The target is a DUF1330 domain-containing protein from Rhodobacterales.

Target sequence: MAVTVLALTTLHPGGDAALQTYLDVVGPLMESAGARLVSRHAVARVLAGDGPARYVSLVSYPSEAAVREVFESPAYLALSSVKAAAFSHYEVSLLDRMV

Starting nanobody, numbered sequentially along the chain: QVQLQESGGGLVMTGGSLRLSCAVSGRTRSLHTVAWFRQAPGKEREFVSGMRWSDGSSYSADSVKDRFTISRDKTKNTVYLQMNSLKPEDTAVYYCAAEYWPIDLSEISANQFQYWGQGTQVTVSS

All structures and binding effects described here are computed estimates, and none has been tested by experiment.

Problem: The starting design is the first reference. Its CDR1 Arg27 touches target Asp16 and Gln20. In CDR3, Tyr100 meets target Leu23, Trp101 covers Met30, Leu37, Arg40, Ser57 and Val59, and Pro102 contacts Met30 and Glu31 while forming a backbone hydrogen bond with Leu37. What do Arg27Tyr, Tyr100Val, Trp101Arg and Pro102Gln do together?

Solution: The variant is predicted to bind far worse, and cannot be placed reliably on the target. Putting charged and polar side chains against a largely hydrophobic patch is a plausible cause, though no replacement is isolated.

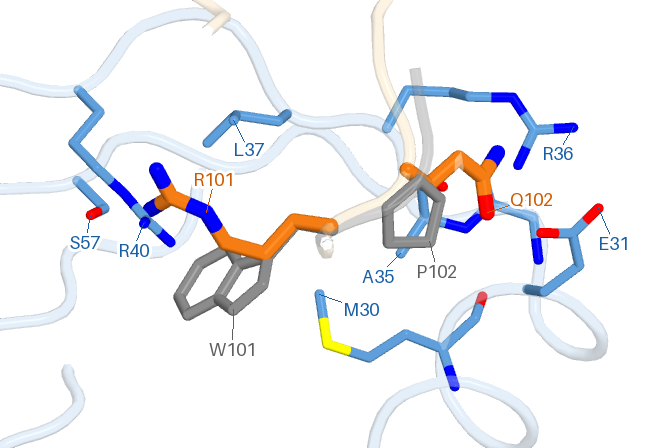
Trp101Arg and Pro102Gln laid onto the earlier pose near target Met30, Glu31, Leu37 and Arg40, with old side chains gray, new ones orange and target residues blue. The close-ups each come from a single predicted structure, whose polar contacts are dashed; the text follows the consensus of the predictions, so the two can differ.

Problem: Binder Ile103, in CDR3, only grazes target Arg36 and Leu37. How does Ile103Phe fare?

Solution: It ranks far lower, with no dependable binding pose. The sparse original contacts do not explain this, although a bulky ring might crowd the target strand or reshape the loop.

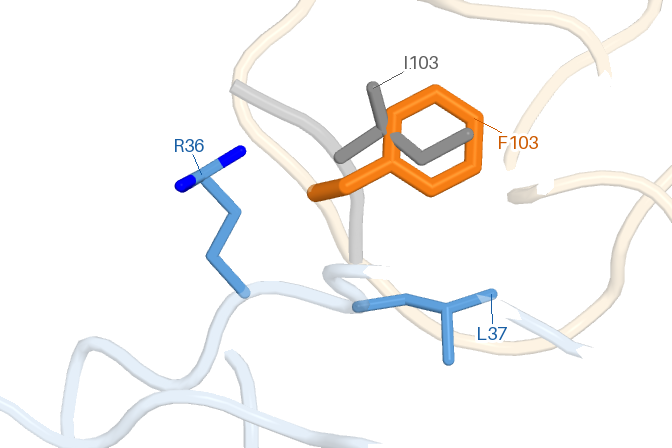
Ile103Phe beside target Arg36 and Leu37.

Problem: Binder Tyr100 rests against Leu23 on a target helix. What happens when Tyr100Phe removes its hydroxyl?

Solution: The modelled interface improves greatly, and this variant becomes the reference. Phe100 touches target Gln20 as well as Leu23, while binder Ser30 gives up its contacts with both. In this setting, the less polar ring may settle more easily against the helix.

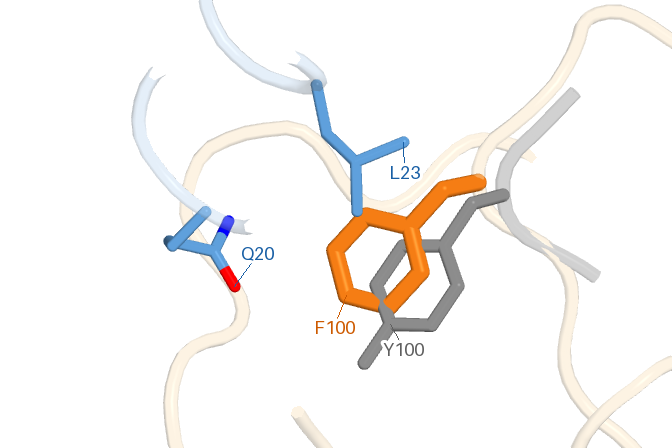
Tyr100Phe with target Gln20 and Leu23.

Problem: Glu99, in the binder's CDR3, contacts target Leu37 and forms a salt bridge with Arg40. What is the effect of Glu99Leu?

Solution: The replacement is predicted to be severely damaging, leaving the binder's position uncertain. Leucine matches the hydrophobic character of Leu37 but cannot pair with Arg40, so the lost charge is a likely cause.

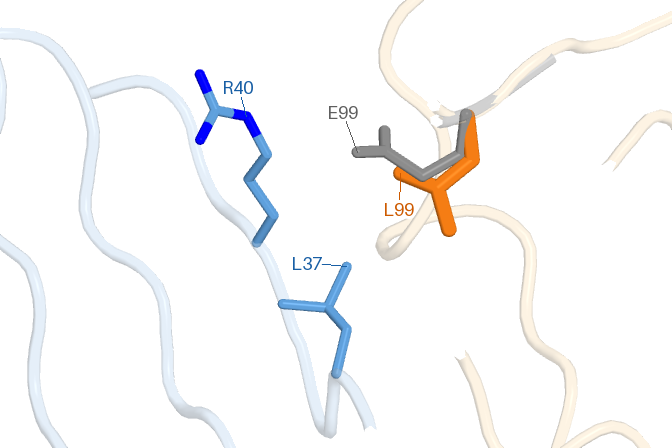
Glu99Leu next to target Leu37 and Arg40.

Problem: Binder Arg29 in CDR1, Arg52 in CDR2 and Glu99 form salt bridges with target Asp24, Glu31 and Arg40, respectively. CDR3 Gln114 also leans on Arg40. How does the combination of Arg29Leu, Arg52Tyr, Glu99Gln and Gln114Leu compare?

Solution: It is expected to reduce affinity sharply, and no credible complex emerges. Each salt bridge loses its charged binder partner, which probably matters, but the individual costs cannot be separated.

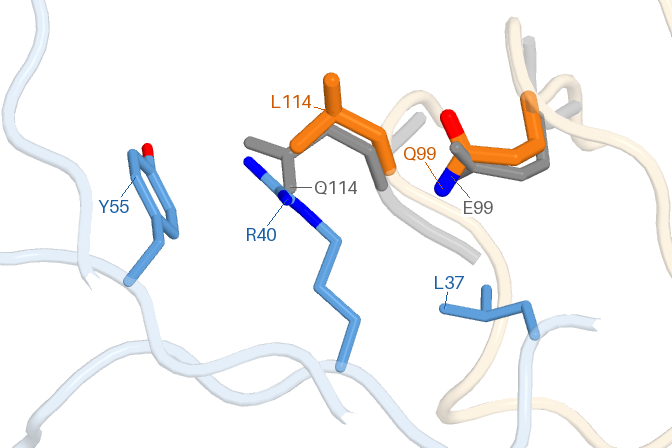
Glu99Gln and Gln114Leu near target Leu37, Arg40 and Tyr55.

Problem: Binder Ser30, in CDR1, sits against target Asp24 and hydrogen-bonds to it. What follows from Ser30Gln?

Solution: The variant ranks far below the reference and finds no settled pose. Glutamine can also donate hydrogen bonds, so its greater length may be the difficulty this close to the helix.

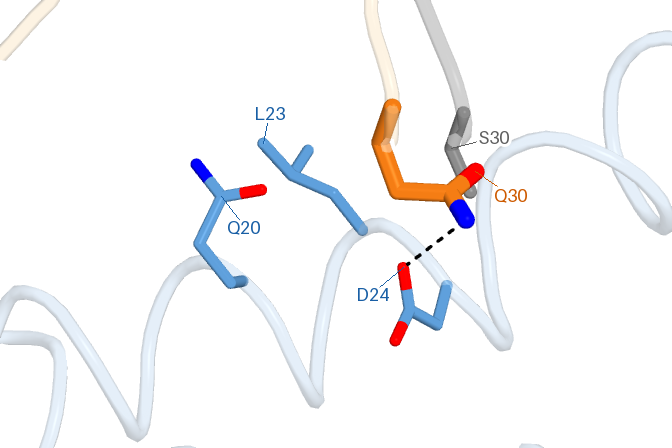
Ser30Gln beside target Gln20, Leu23 and Asp24.

Problem: Binder Trp101 spans target Met30, Leu37, Ser57 and Val59, between helix and sheet. What does Trp101Leu do?

Solution: It is expected to enhance affinity and is carried forward in the new reference. Leu101 retains only Met30 and Leu37. Elsewhere, binder Gln112 gains a hydrogen bond from its backbone to target Arg40, and binder Gln1 moves from target Leu19 to Asp16. A compact hydrophobic side chain may let the surrounding loop sit better, despite touching less itself.

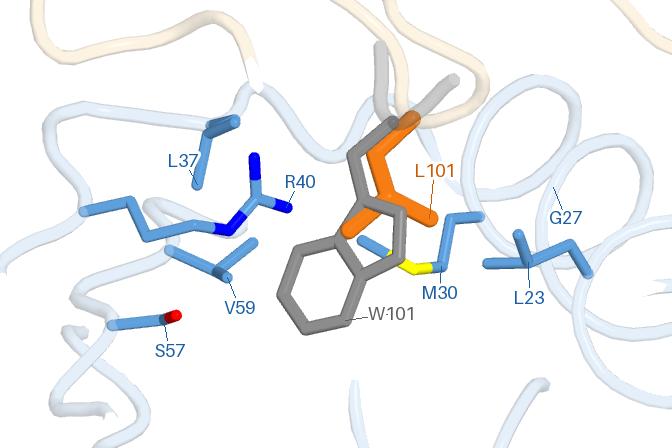
Trp101Leu among target Met30, Leu37, Ser57 and Val59.

Problem: Binder Phe100 touches target Gln20 and Leu23, and Pro102 holds Met30, Glu31 and the Leu37 backbone. Later in CDR3, Asn111 meets target Ser39 and bonds backbone to backbone with Arg40, while Tyr115 brushes Leu19 and Leu23. How do Phe100Leu, Pro102Leu, Asn111Asp and Tyr115Glu fare together?

Solution: Predicted binding is far worse, with no trustworthy placement. Losing the aromatic rings or proline's restraint on the loop could each contribute, as could the added negative charges.

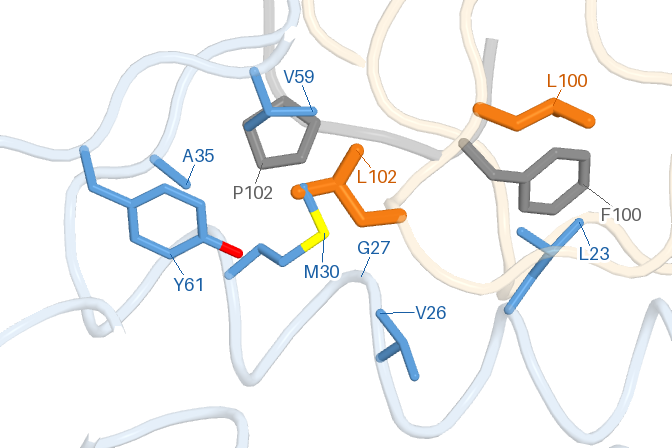
Pro102Leu and Phe100Leu laid onto the earlier pose near target Leu23, Gly27 and Met30.

Problem: Binder Arg52 pairs with target Glu31, Phe100 lies against Gln20 and Leu23, Leu101 against Met30 and Leu37, and CDR3 Asp104 against Arg36. What results from Arg52Leu, Phe100Trp, Leu101Asp and Asp104Asn?

Solution: The modelled interface deteriorates so much that no pose is convincing. Aspartate at 101 is a natural suspect, because burying a charge between hydrophobic residues is costly, but the other replacements may share the blame.

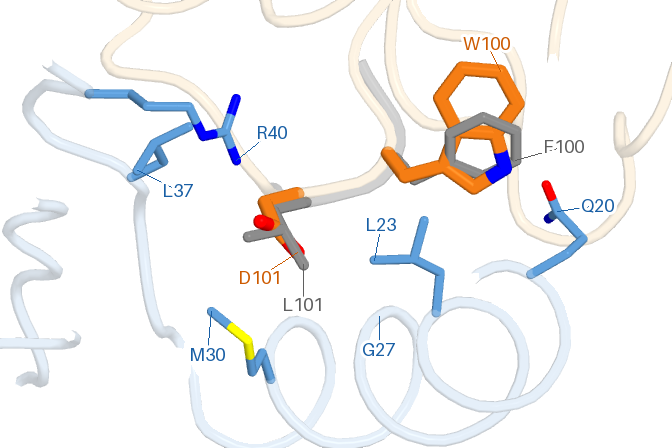
Leu101Asp and Phe100Trp laid onto the earlier pose near target Gln20, Leu23, Met30 and Leu37.

Problem: Binder Leu101 nestles against target Met30 and Leu37. How does Leu101Tyr compare?

Solution: It is predicted to bind worse. Tyr101 keeps both contacts and adds target Leu23 and Arg40, yet binder Gln112 loses its hydrogen bond to Arg40, and binder Gln1 returns to target Leu19. These side effects largely undo those of Trp101Leu, suggesting that a large aromatic side chain here displaces neighbouring parts of the binder.

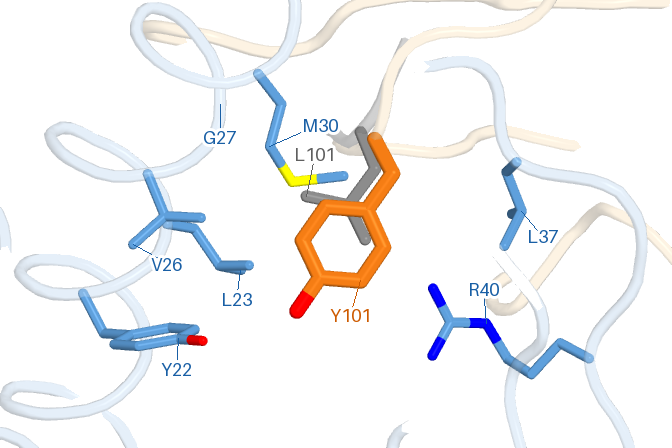
Leu101Tyr with target Leu23, Met30, Leu37 and Arg40.

Problem: Binder Ser30 touches target Asp24, and Phe100 touches Gln20 and Leu23. Binder Ile103 has no consistent partner, and Tyr115 skims target Leu19 and Leu23. What is the result of Ser30Gly, Phe100Arg, Ile103Val and Tyr115Glu?

Solution: The combination ranks lower. Arg100 keeps target Leu23, hydrogen-bonds to Gln20 and forms a salt bridge with Asp24, while Val103 reaches Leu37. However, Gly30 and Glu115 make no lasting contact, binder Arg29 loses its bridge to Asp24, and Leu101 loses Leu37. The new bridge may simply replace the old one without repaying the other losses.

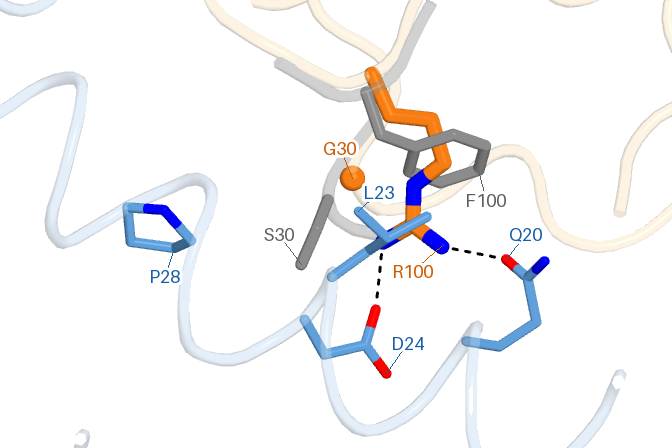
Phe100Arg and Ser30Gly beside target Gln20, Leu23 and Asp24.

Problem: Binder Pro102 fits against target Met30 and Glu31, with its backbone hydrogen-bonded to that of Leu37. What does Pro102Tyr change?

Solution: A steep drop in affinity is expected, and the docking becomes unreliable. Proline's small, rigid ring probably fits the limited space and holds the backbone ready to pair with the target strand.

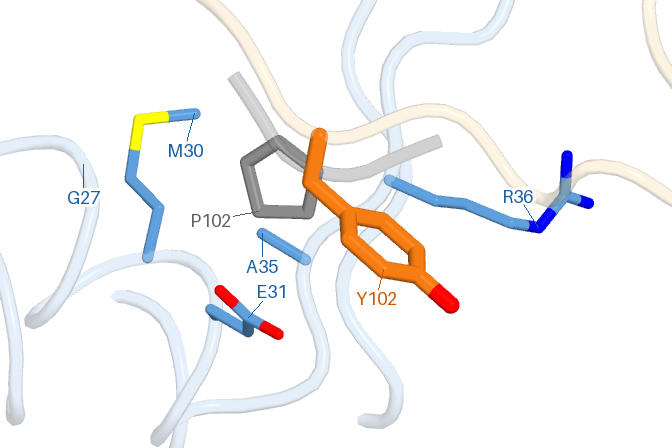
Pro102Tyr near target Gly27, Met30, Glu31 and Ala35.

Problem: Binder Ser30 contacts target Asp24, Leu101 contacts Met30 and Leu37, and Asn111 contacts Ser39 and the Arg40 backbone. CDR3 Phe113 lightly touches Arg40. How do Ser30Ile, Leu101Phe, Asn111Asp and Phe113Leu fare?

Solution: Together they are predicted to be highly damaging, and the model offers no firm pose. Extra bulk at 30 and 101 would agree with the earlier single replacements, although this trial cannot establish the cause.

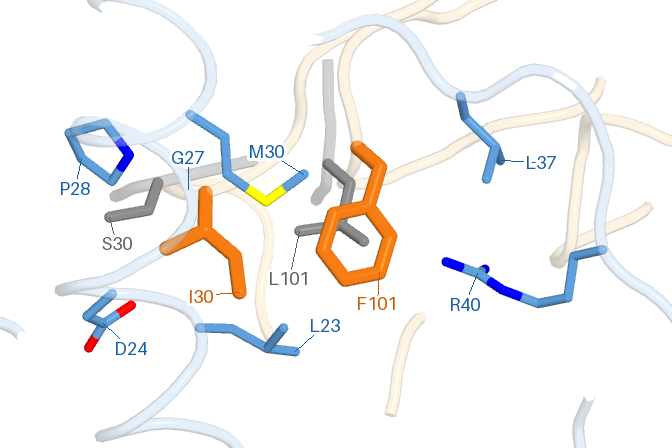
Leu101Phe and Ser30Ile near target Asp24, Met30 and Leu37.

Problem: Binder Thr33 in CDR1 and Ser58 in CDR2 have no regular target contact. Phe100 lies against target Gln20 and Leu23, and Gln114 now only grazes Arg40. What do Thr33Val, Ser58Thr, Phe100Tyr and Gln114Ser do together?

Solution: The set is predicted to be advantageous, and all of it enters the reference. Tyr100 keeps the ring's contacts and adds a hydrogen bond to target Gln20. Val33 and Thr58 stay off the target, and Ser114 remains marginal. Binder Gln1 now touches target Leu19 and hydrogen-bonds to Gln20 and the Asp16 backbone, while binder Arg29 loses its bridge to Asp24 and Ser30 sits less snugly there. Since removing this same hydroxyl helped earlier, either its value depends on context or the other replacements supply the gain.

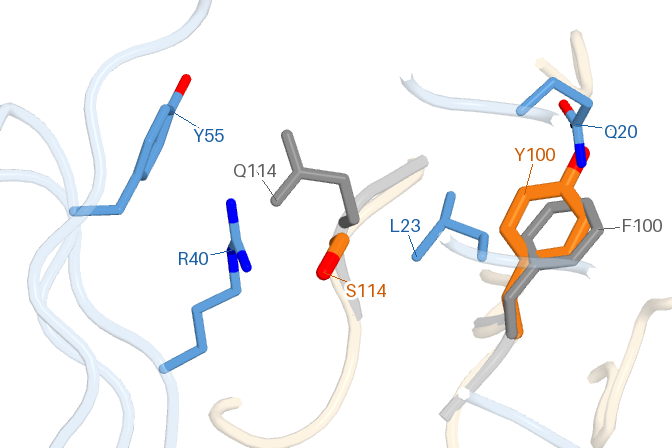
Phe100Tyr and Gln114Ser with target Gln20, Leu23, Arg40 and Tyr55.

Problem: Binder Ser30 hydrogen-bonds to target Asp24, Glu99 touches Leu37, Tyr100 engages Gln20 and Leu23, and Pro102 meets Met30, Glu31 and the Leu37 backbone. What comes of Ser30Leu, Glu99Ile, Tyr100Leu and Pro102Asp?

Solution: The variant ranks far lower and lacks a reliable pose. Positions 30, 99 and 102 have each proved sensitive alone, and aspartate at 102 might also repel target Glu31, so several causes are possible.

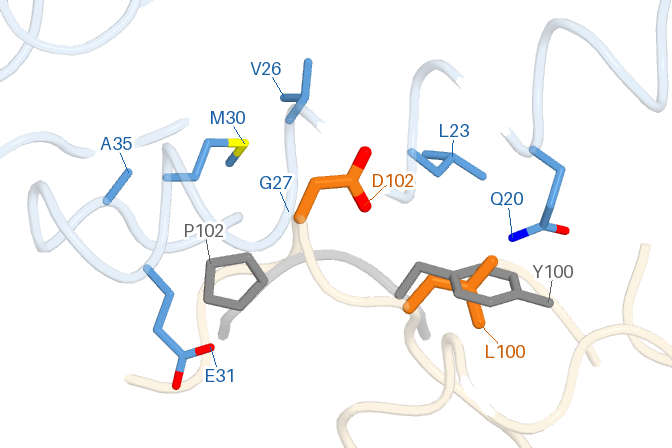
Pro102Asp and Tyr100Leu laid onto the earlier pose near target Gln20, Leu23, Met30 and Glu31.

Problem: Binder Tyr115 makes only faint contact with target Leu19 and Leu23. What is the effect of Tyr115Asp?

Solution: The modelled interface deteriorates greatly. Asp115 makes no sustained target contact, and binder Gln1 loses hydrogen bonds to target Gln20 and the Asp16 backbone. The ring may support the binder's N-terminus and shelter the nearby leucines, which a short, charged side chain would do poorly.

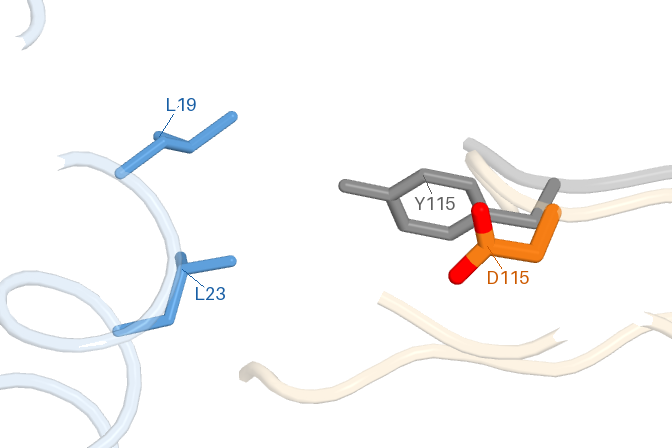
Tyr115Asp beside target Leu19 and Leu23.

The best design overall is predicted to bind far better than the start, with a confidently modelled interface. It carries Thr33Val, Ser58Thr, Trp101Leu and Gln114Ser, and position 100 has returned to tyrosine.

Final sequence: QVQLQESGGGLVMTGGSLRLSCAVSGRTRSLHVVAWFRQAPGKEREFVSGMRWSDGSTYSADSVKDRFTISRDKTKNTVYLQMNSLKPEDTAVYYCAAEYLPIDLSEISANQFSYWGQGTQVTVSS

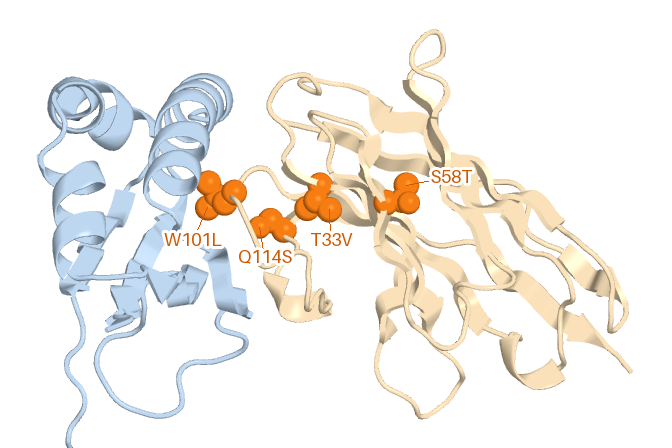
The whole final complex, with the target pale blue, the binder pale orange and side chains that differ from the start as orange spheres.

The predictions favor a CDR3 that fits closely between the target's helix and strand. Binder position 100 suits phenylalanine or tyrosine against target Gln20 and Leu23. Position 101 suits a compact leucine, which finally touches Leu23 and Met30. Pro102 sits against Met30 and Glu31, and Glu99 and Ile103 against Leu37. Backbone hydrogen bonds from Pro102 to target Leu37 and from Asn111 to Arg40 secure the strand.

Around this core, the models favor complementary polar groups: binder Gln1 by target Asp16 and Gln20, a small Ser30 and a positive Arg27 by Asp24, and Asp104 by Arg36. They argue against large aromatics at 101 to 103, a longer side chain at 30, a hydrophobic substitute for Glu99, and an acid in place of Tyr115. Extra contacts alone do not ensure better predicted binding, and residues that scarcely touch the target can still be worth keeping.